Target, a DUF4327 domain-containing protein from Cyanobacterium: MPNKQVIHPMVKLQQKVVSLVNSEIIKPNDSIGKIALLFGDQWSFFKSELVAYGFSMQDPVSDILVVETWDD
Starting binder, a nanobody of 116 residues: EVQLVESGGGLVQAGGSLRLSCAASGSIASVNGVGWYRQAPGKQRVVVASIRSRDRINYSNSVKGRFTISRDNAKNTVYLQMNSLKPEDTAVYYCWLNKDSDGTYWGQGTQVTVSS

Predicted starting complex, target first:
């Protein structure tokens, strides 16, 4: 079959953020910019995508958690 | 450089409604995001609602179905229509605005008090 479902990369980011909050490694009110080290080499990509979605690095991590859909 | 002024808060009985307004000192047409947080005394600030790029709207689960965020770019104003208010909605409500990847602007807040 030529068609493939591609998992949106922001869903992967969101799932990791959920896991980190549930494990209490980060807090919901931590700024998005503070979690950069937890994503290593992938951070520049995720930061660029977050900015394109309309996030600021000063926004709390909890703003990622309330997003219901990343696709348009 | 952008100033935000919230208004429309007050005292209301449970089950009632309020409409909050947030007037911006500059254009909101090209901003990356706008929204509302709230903070009850002694508690952490929490997300309420946002409008982000491509007019993507998100709500916290606690307000979904009861609150509606909107904006009027001609008036540089963001709104929060709050229906079916509960005592748990009592908080200072803050409007916020993102102009770029590093900057978020906040208003001074407007108090909402919901009595049972």
């Amino acid at each position: 079959m030529p068609n493939k479902q591609v998992i949106h990369p922001m869903v992967k980011l969101q799932q990791k953020v959920v896991s980190l909050v549930n494990s209490e490694i980060i807090k919901p009110n931590d700024s998005i910019g503070k979690i950069a080290l937890l994503f290593g080499d992938q951070w520049s990509f995720f930061k660029s995508e977050l900015v394109a979605y309309g996030f600021s690095m000063q926004d709390p991590v909890s703003d990622i958690l309330v997003v219901e859909t990343w696709d348009d | 450089e952008v100033q935000l002024v919230e208004s429309g808060g007050g005292l209301v009985q449970a089950g009632g409604s309020l409409r909050l307004s947030c007037a911006a000192s500059g254009s909101i047409a090209s901003v990356n995001g706008v929204g509302w947080y709230r903070q009850a005394p002694g508690k952490q600030r929490v997300v309420v609602a946002s409008i982000r790029s491509r007019d993507r709207i998100n709500y916290s689960n606690s307000v979904k179905g009861r609150f509606t965020i909107s904006r009027d770019n001609a008036k540089n104003t963001v709104y929060l229509q709050m229906n079916s208010l509960k005592p748990e909605d009592t908080a200072v409500y803050y409007c916020w605005l993102n102009k770029d990847s590093d900057g978020t602007y906040w208003g001074q807040g407007t108090q909402v008090t919901v009595s049972s």

The binder sat against a patch built from helix residues (Val51 to Tyr53, Ser62, Asp63, Val66) and the loops beside them, chiefly Gly54 to Pro60 and Val67 to Asp72. Two features of this patch mattered for everything that followed. It was rich in acids, with Asp59, Asp63, Glu68, Asp71 and Asp72 all close by, and it also offered nonpolar surface at Val51, Phe55, Val66 and Val67.

The starting nanobody met the acids with base. In CDR2, Arg52 formed salt bridges with Asp59 and Asp63, and Arg56 formed one with Asp72; in the framework, Lys64 paired with Glu68. CDR3 added polar contacts through Asn98, Ser101 and Thr104, and Asn32 in CDR1 rested on Gly54. Binder numbering runs sequentially along the chain. Both the structures and the changes in binding described here were computed by a prediction model; nothing was measured in the lab. Each variant was compared with the best design so far, called the reference.

The first variant put proline in place of Asn32. This CDR1 residue packed against the target's Gly54 and made no hydrogen bond there. The edit was evaluated for its effect on binding, and the predicted call was favorable, so Pro32 entered the reference. The new side chain packed on the same Gly54, so the contacts did not explain the gain. Proline is rigid, and a steadier CDR1 loop is one possible reason.

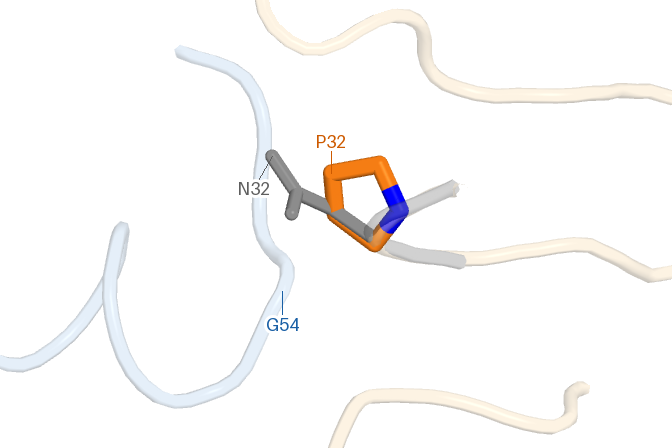
Proline in place of the binder's Asn32, near target Gly54, with the old side chain in gray, the new one in orange and the target's residues in blue. Each close-up shows one of several predicted models, with close polar atoms joined by dashes; a bond that most other predictions lack is treated as absent in the text.

The next variant carried leucine in place of Thr104. In the reference, this CDR3 threonine shared a hydrogen bond with the target's Asp59. Toward the target, the variant was predicted to be much the weaker binder, and Thr104 stayed. The model reached no firm placement for the complex, so no new contacts could be read. Leucine is nonpolar and cannot replace a hydrogen bond to an acid, which probably counted against it.

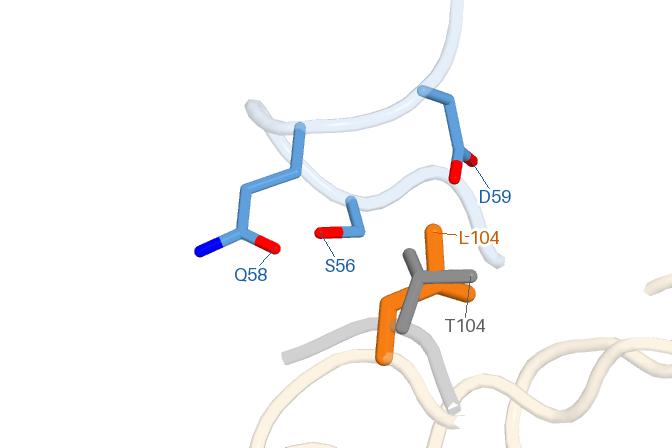
Leucine in place of the binder's Thr104, laid onto the earlier design's pose, with target Ser56, Gln58 and Asp59.

The same position was then given arginine in place of Thr104, with the hydrogen bond to Asp59 again the contact at stake. Against the reference, this variant won on predicted affinity, and Arg104 was carried forward. The arginine formed salt bridges with Asp59 and Asp63, packed on Asp59, and made a hydrogen bond to Gln58 through its own backbone. Nearby, Tyr37 gained a hydrogen bond with Ser62, while Arg45 lost its backbone bond to Asn29. A positive charge facing two acids was the likely source of the gain.

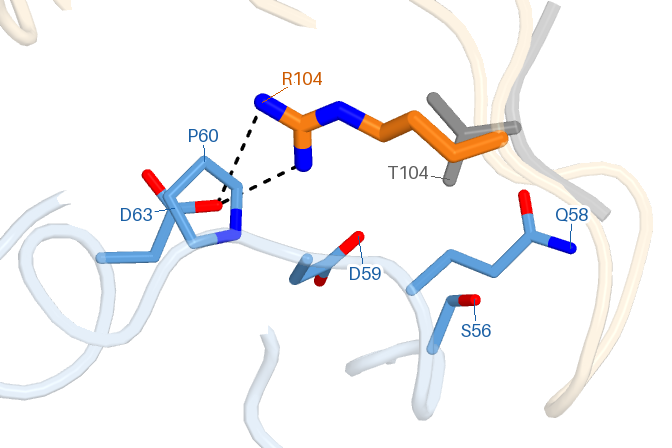
Arginine in place of the binder's Thr104, with target Ser56, Gln58, Asp59, Pro60 and Asp63.

Attention moved to CDR2, with tyrosine in place of Arg52. That arginine did several jobs at once: salt bridges with Asp59 and Asp63, a hydrogen bond to the backbone of Gly54, and packing on Tyr53, Phe55 and Asp63. Relative to the reference, predicted binding deteriorated sharply, and Arg52 was kept. The complex had no reliable modelled pose. Tyrosine could offer an aromatic ring to Phe55 but no positive charge to the two acids, a plausible cause of the loss.

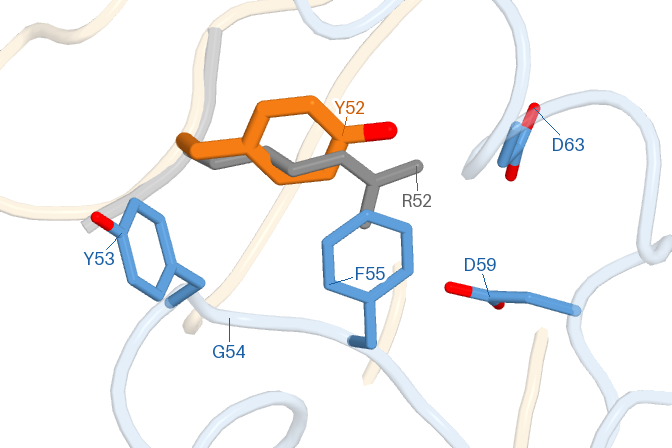
Tyrosine in place of the binder's Arg52, laid onto the earlier design's pose, with target Tyr53, Gly54, Phe55, Asp59 and Asp63.

Another variant had leucine in place of Asn98. This CDR3 asparagine hydrogen bonded to the backbone of Gly54 and to Asp59, and packed on Ser56. Owing to the edit, the complex was predicted to weaken greatly, and Asn98 remained. Once more the binder could not be placed with confidence. Leucine is close to asparagine in size but lacks its polar group, so the loss of both hydrogen bonds was the likely problem.

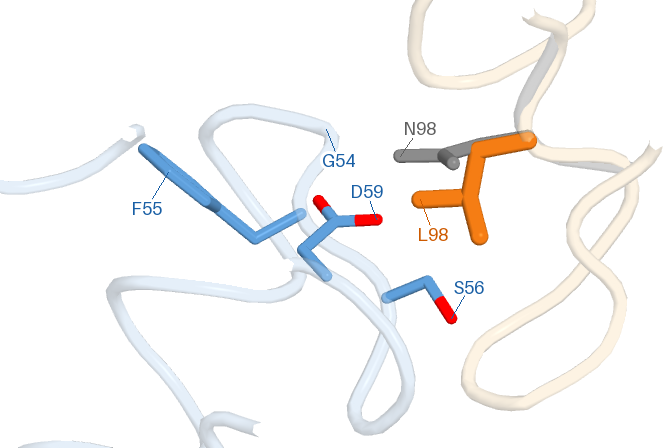
Leucine in place of the binder's Asn98, laid onto the earlier design's pose, with target Gly54, Phe55, Ser56 and Asp59.

Back at CDR2, leucine was tried in place of Arg52, the residue that bridged Asp59 and Asp63 and bonded to Gly54. The edit was evaluated for its effect on binding, and the predicted call was strongly unfavorable; the reference did not change. The model gave no dependable pose. Leucine could still pack on nonpolar neighbors, but it had nothing to pair with the acids.

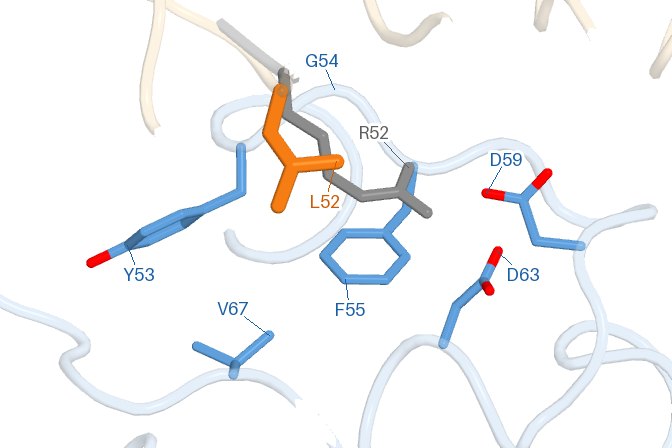
Leucine in place of the binder's Arg52, laid onto the earlier design's pose, with target Tyr53, Gly54, Phe55, Asp59, Asp63 and Val67.

A gentler edit followed: glutamate in place of Asp102, which kept the charge and lengthened the side chain. Asp102 touched the target through its backbone, with a hydrogen bond to Gln58. Toward the target, the variant was predicted to be neither stronger nor weaker, so the reference kept Asp102. Glutamate held the Gln58 bond, packed on Met57 and added a salt bridge with the target's Lys47. That extra bridge brought no visible benefit, perhaps because surface salt bridges often contribute little.

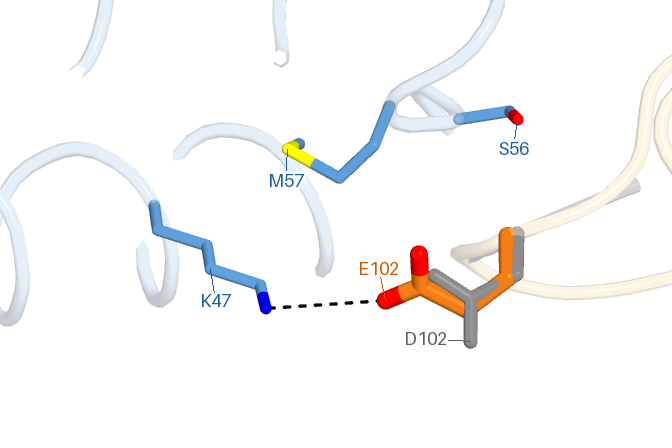
Glutamate in place of the binder's Asp102, with target Lys47, Ser56 and Met57.

The next variant had valine in place of Ser101. This CDR3 serine packed on Val51 and made backbone hydrogen bonds to Ser56 and Met57. Against the reference, the variant lost heavily on predicted affinity, and Ser101 stayed. Yet valine kept all of those contacts and added packing on Met57; the clearest loss was elsewhere, in Tyr37's bond with Ser62. The contacts therefore did not account for so large a drop. Valine is bulkier than serine, and a tight fit may be part of the answer.

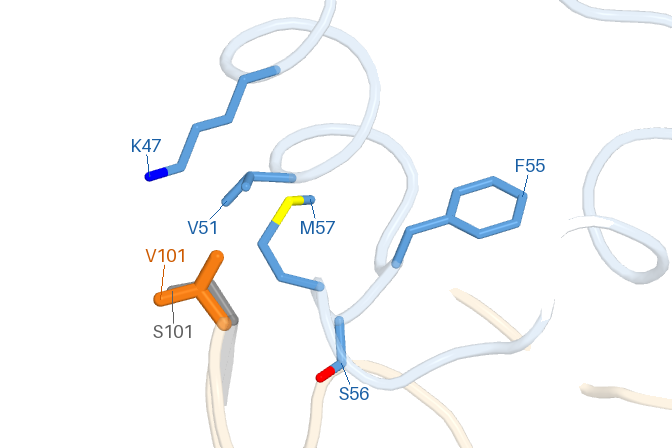
Valine in place of the binder's Ser101, with target Lys47, Val51, Phe55, Ser56 and Met57.

Glycine then took the place of Tyr59, a CDR2 residue with only a marginal contact to the target's Val66. Relative to the reference, predicted binding deteriorated by a wide margin, and Tyr59 was retained. No trustworthy pose emerged, and so slight a contact could not explain the result. Glycine removes the whole aromatic side chain and adds flexibility, so the tyrosine may have served mainly to support the binder itself.

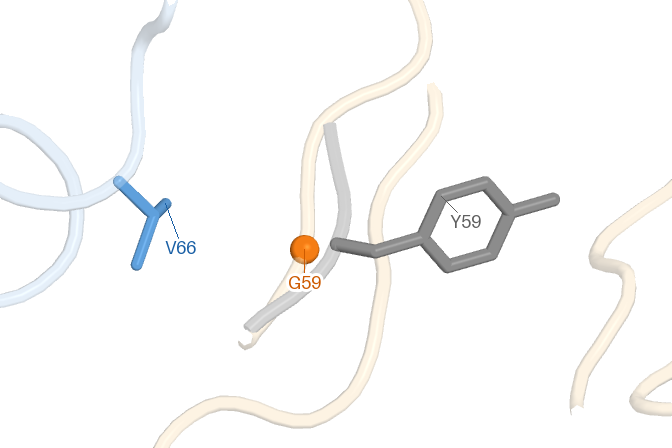
Glycine in place of the binder's Tyr59, laid onto the earlier design's pose, with target Val66.

In CDR3, proline was placed where Gly103 had been. The glycine's contribution was a backbone hydrogen bond to Ser56. Owing to the edit, the complex was predicted to weaken greatly, and Gly103 stayed in the reference. Proline held no lasting contact with the target, and Ser101 lost its packing on Val51. Proline restricts the backbone, which probably did not suit a position that bonded through its backbone.

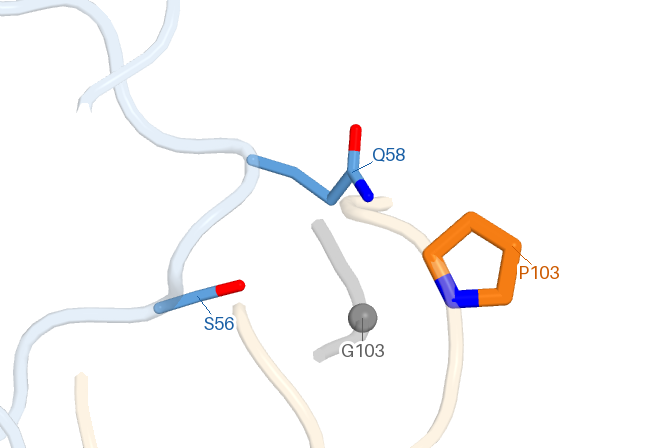
Proline in place of the binder's Gly103, with target Ser56 and Gln58.

Ser101 was revisited with arginine in its place, putting a long, charged side chain where serine packed on Val51 and made its backbone bonds to Ser56 and Met57. The edit was evaluated for its effect on binding, and the predicted call was strongly unfavorable, leaving Ser101 in place. Only the backbone bond to Ser56 survived at this position, and Ser53 lost its bond to the backbone of Ala52. Arginine, like valine, is larger than serine, which fits the idea of a spot with little room.

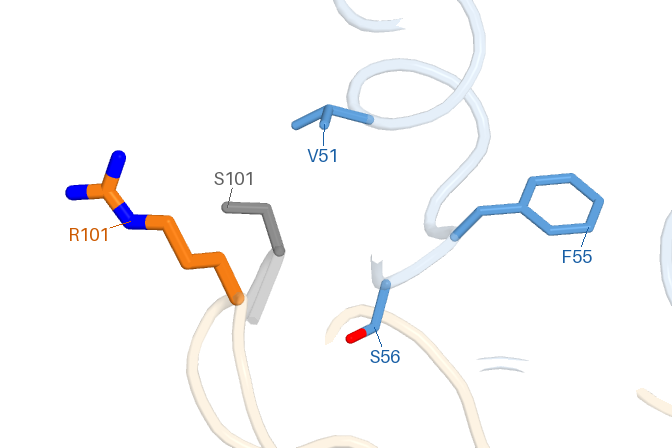
Arginine in place of the binder's Ser101, with target Val51, Phe55 and Ser56.

Next came isoleucine in place of Arg104, the residue holding salt bridges with Asp59 and Asp63. Toward the target, the variant was predicted to be much the weaker binder, and Arg104 was kept. Isoleucine packed on Gln58 but made neither salt bridge, and Tyr37 lost its bond with Ser62. An uncharged, nonpolar side chain was a poor match for two acids.

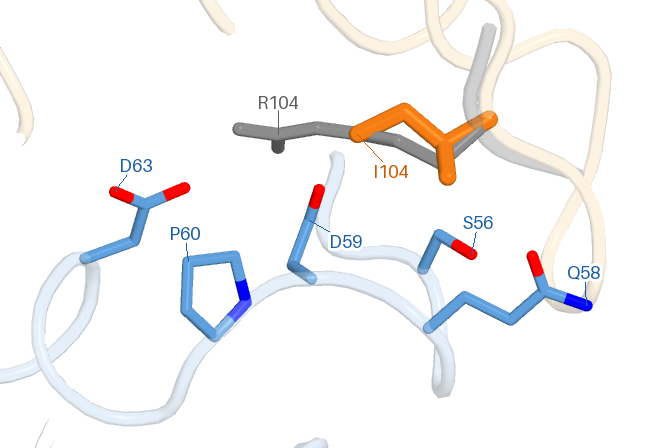
Isoleucine in place of the binder's Arg104, with target Ser56, Gln58, Asp59, Pro60 and Asp63.

Methionine in place of Arg52 tested a long, flexible but uncharged side chain at the position that paired with Asp59 and Asp63. Against the reference, the variant lost heavily on predicted affinity, and Arg52 remained. The modelled placement was too uncertain to read. Length without charge was apparently not enough here.

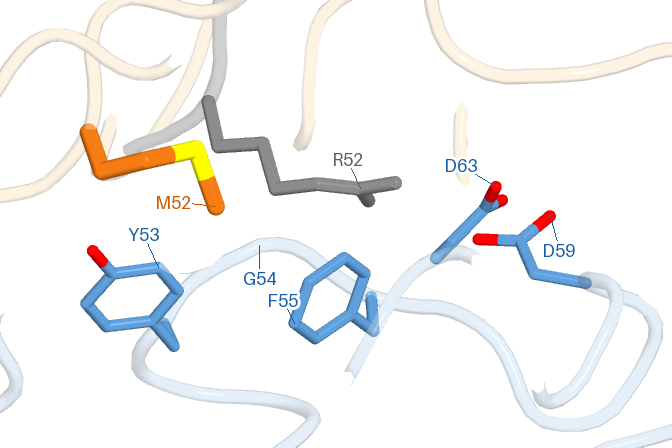
Methionine in place of the binder's Arg52, with target Tyr53, Gly54, Phe55, Asp59 and Asp63.

Lysine in place of Arg52 asked the complementary question, since it preserved the positive charge. At stake, besides the salt bridges, was arginine's hydrogen bond to the backbone of Gly54. Relative to the reference, predicted binding deteriorated sharply, and Arg52 stayed. Lysine kept both salt bridges and packed on Gly54 and Phe55, but the Gly54 hydrogen bond was gone, as was Arg54's bond to the backbone of Asp72. Charge alone seemingly did not suffice; arginine's larger polar group could serve the acids and Gly54 together.

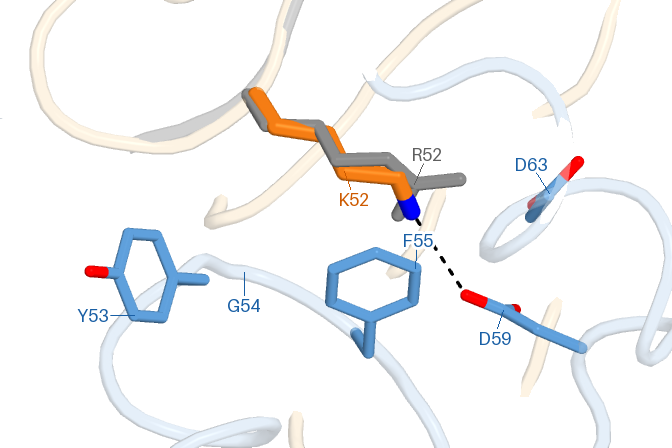
Lysine in place of the binder's Arg52, with target Tyr53, Gly54, Phe55, Asp59 and Asp63.

Serine was then tried in place of Arg104, exchanging the partner of Asp59 and Asp63 for a short, polar, uncharged side chain. Owing to the edit, the complex was predicted to weaken greatly, and Arg104 was retained. Serine kept only faint contact with Ser56 and Asp59, and the salt bridges vanished. Polarity without charge or reach probably left the acids unanswered.

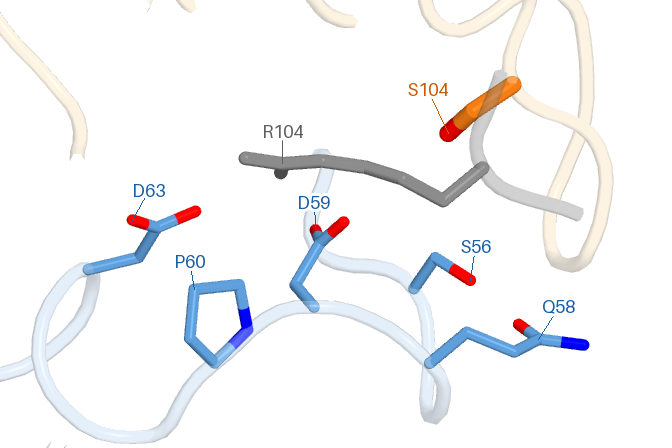
Serine in place of the binder's Arg104, with target Ser56, Gln58, Asp59, Pro60 and Asp63.

Gly103 was also given serine in its place, with the backbone hydrogen bond to Ser56 once more the contact to watch. The edit was evaluated for its effect on binding, and the predicted call was favorable, so Ser103 joined the reference. The backbone bond persisted, Arg52 gained packing on Gly54, and Ser53 lost its bond to the backbone of Ala52. These small shifts did not clearly explain the gain. Serine is small and less flexible than glycine, which may have helped the loop.

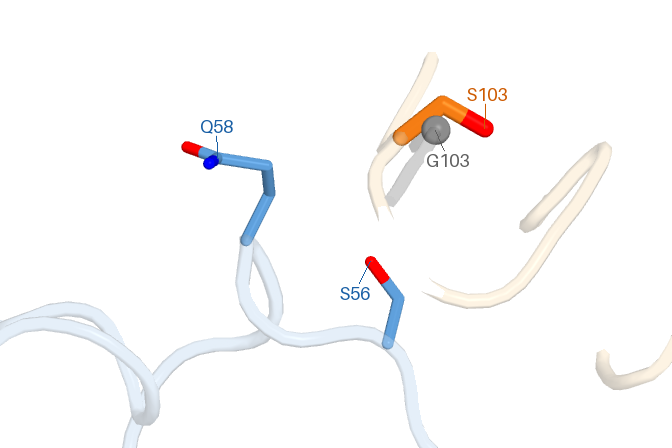
Serine in place of the binder's Gly103, with target Ser56 and Gln58.

That completed the series. The best design overall carried Pro32, Arg104 and Ser103, and was predicted to bind far better than the starting nanobody.

Best design: EVQLVESGGGLVQAGGSLRLSCAASGSIASVPGVGWYRQAPGKQRVVVASIRSRDRINYSNSVKGRFTISRDNAKNTVYLQMNSLKPEDTAVYYCWLNKDSDSRYWGQGTQVTVSS

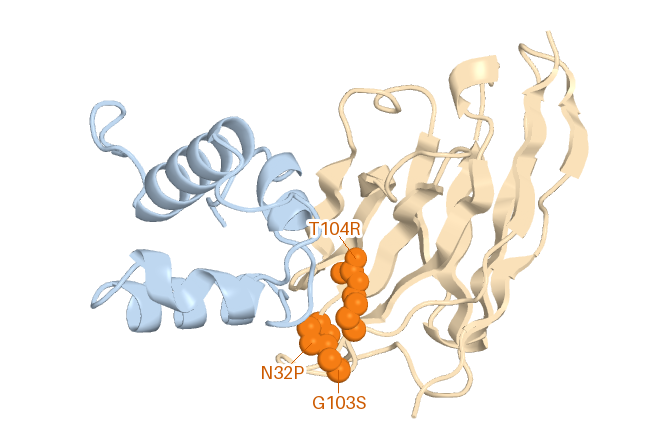
The whole final complex, with the target in pale blue, the binder in pale orange and the side chains that differ from the start as orange spheres.

What did this target want from a binder? Above all, the predictions favored arginine at binder positions 52 and 104, both facing Asp59 and Asp63. At 52, tyrosine, leucine and methionine failed to replace it, and so did lysine despite keeping the charge, so the hydrogen bond to Gly54 seemed to matter as well. At 104, arginine was preferred to threonine, isoleucine and serine, and leucine fared far worse than threonine.

Position 98 favored a polar side chain, asparagine, over leucine. Position 101 favored small serine over valine or arginine, though the contacts explained the valine result poorly. Position 103 favored serine over glycine and did not tolerate proline, while position 32 accepted proline with a gain; the reasons for both gains remained uncertain. Tyr59 was worth keeping despite its slight contact, and position 102 took aspartate or glutamate equally well.

Arg54 and Arg56 facing Asp72, and Lys64 facing Glu68, fit the same pattern of base against acid, but they were never varied, so their importance was only suggested by the contacts. For further designs, the predictions favor keeping positive charge opposite the acids, and avoiding nonpolar replacements at 52, 98 and 104, added bulk at 101 and proline at 103.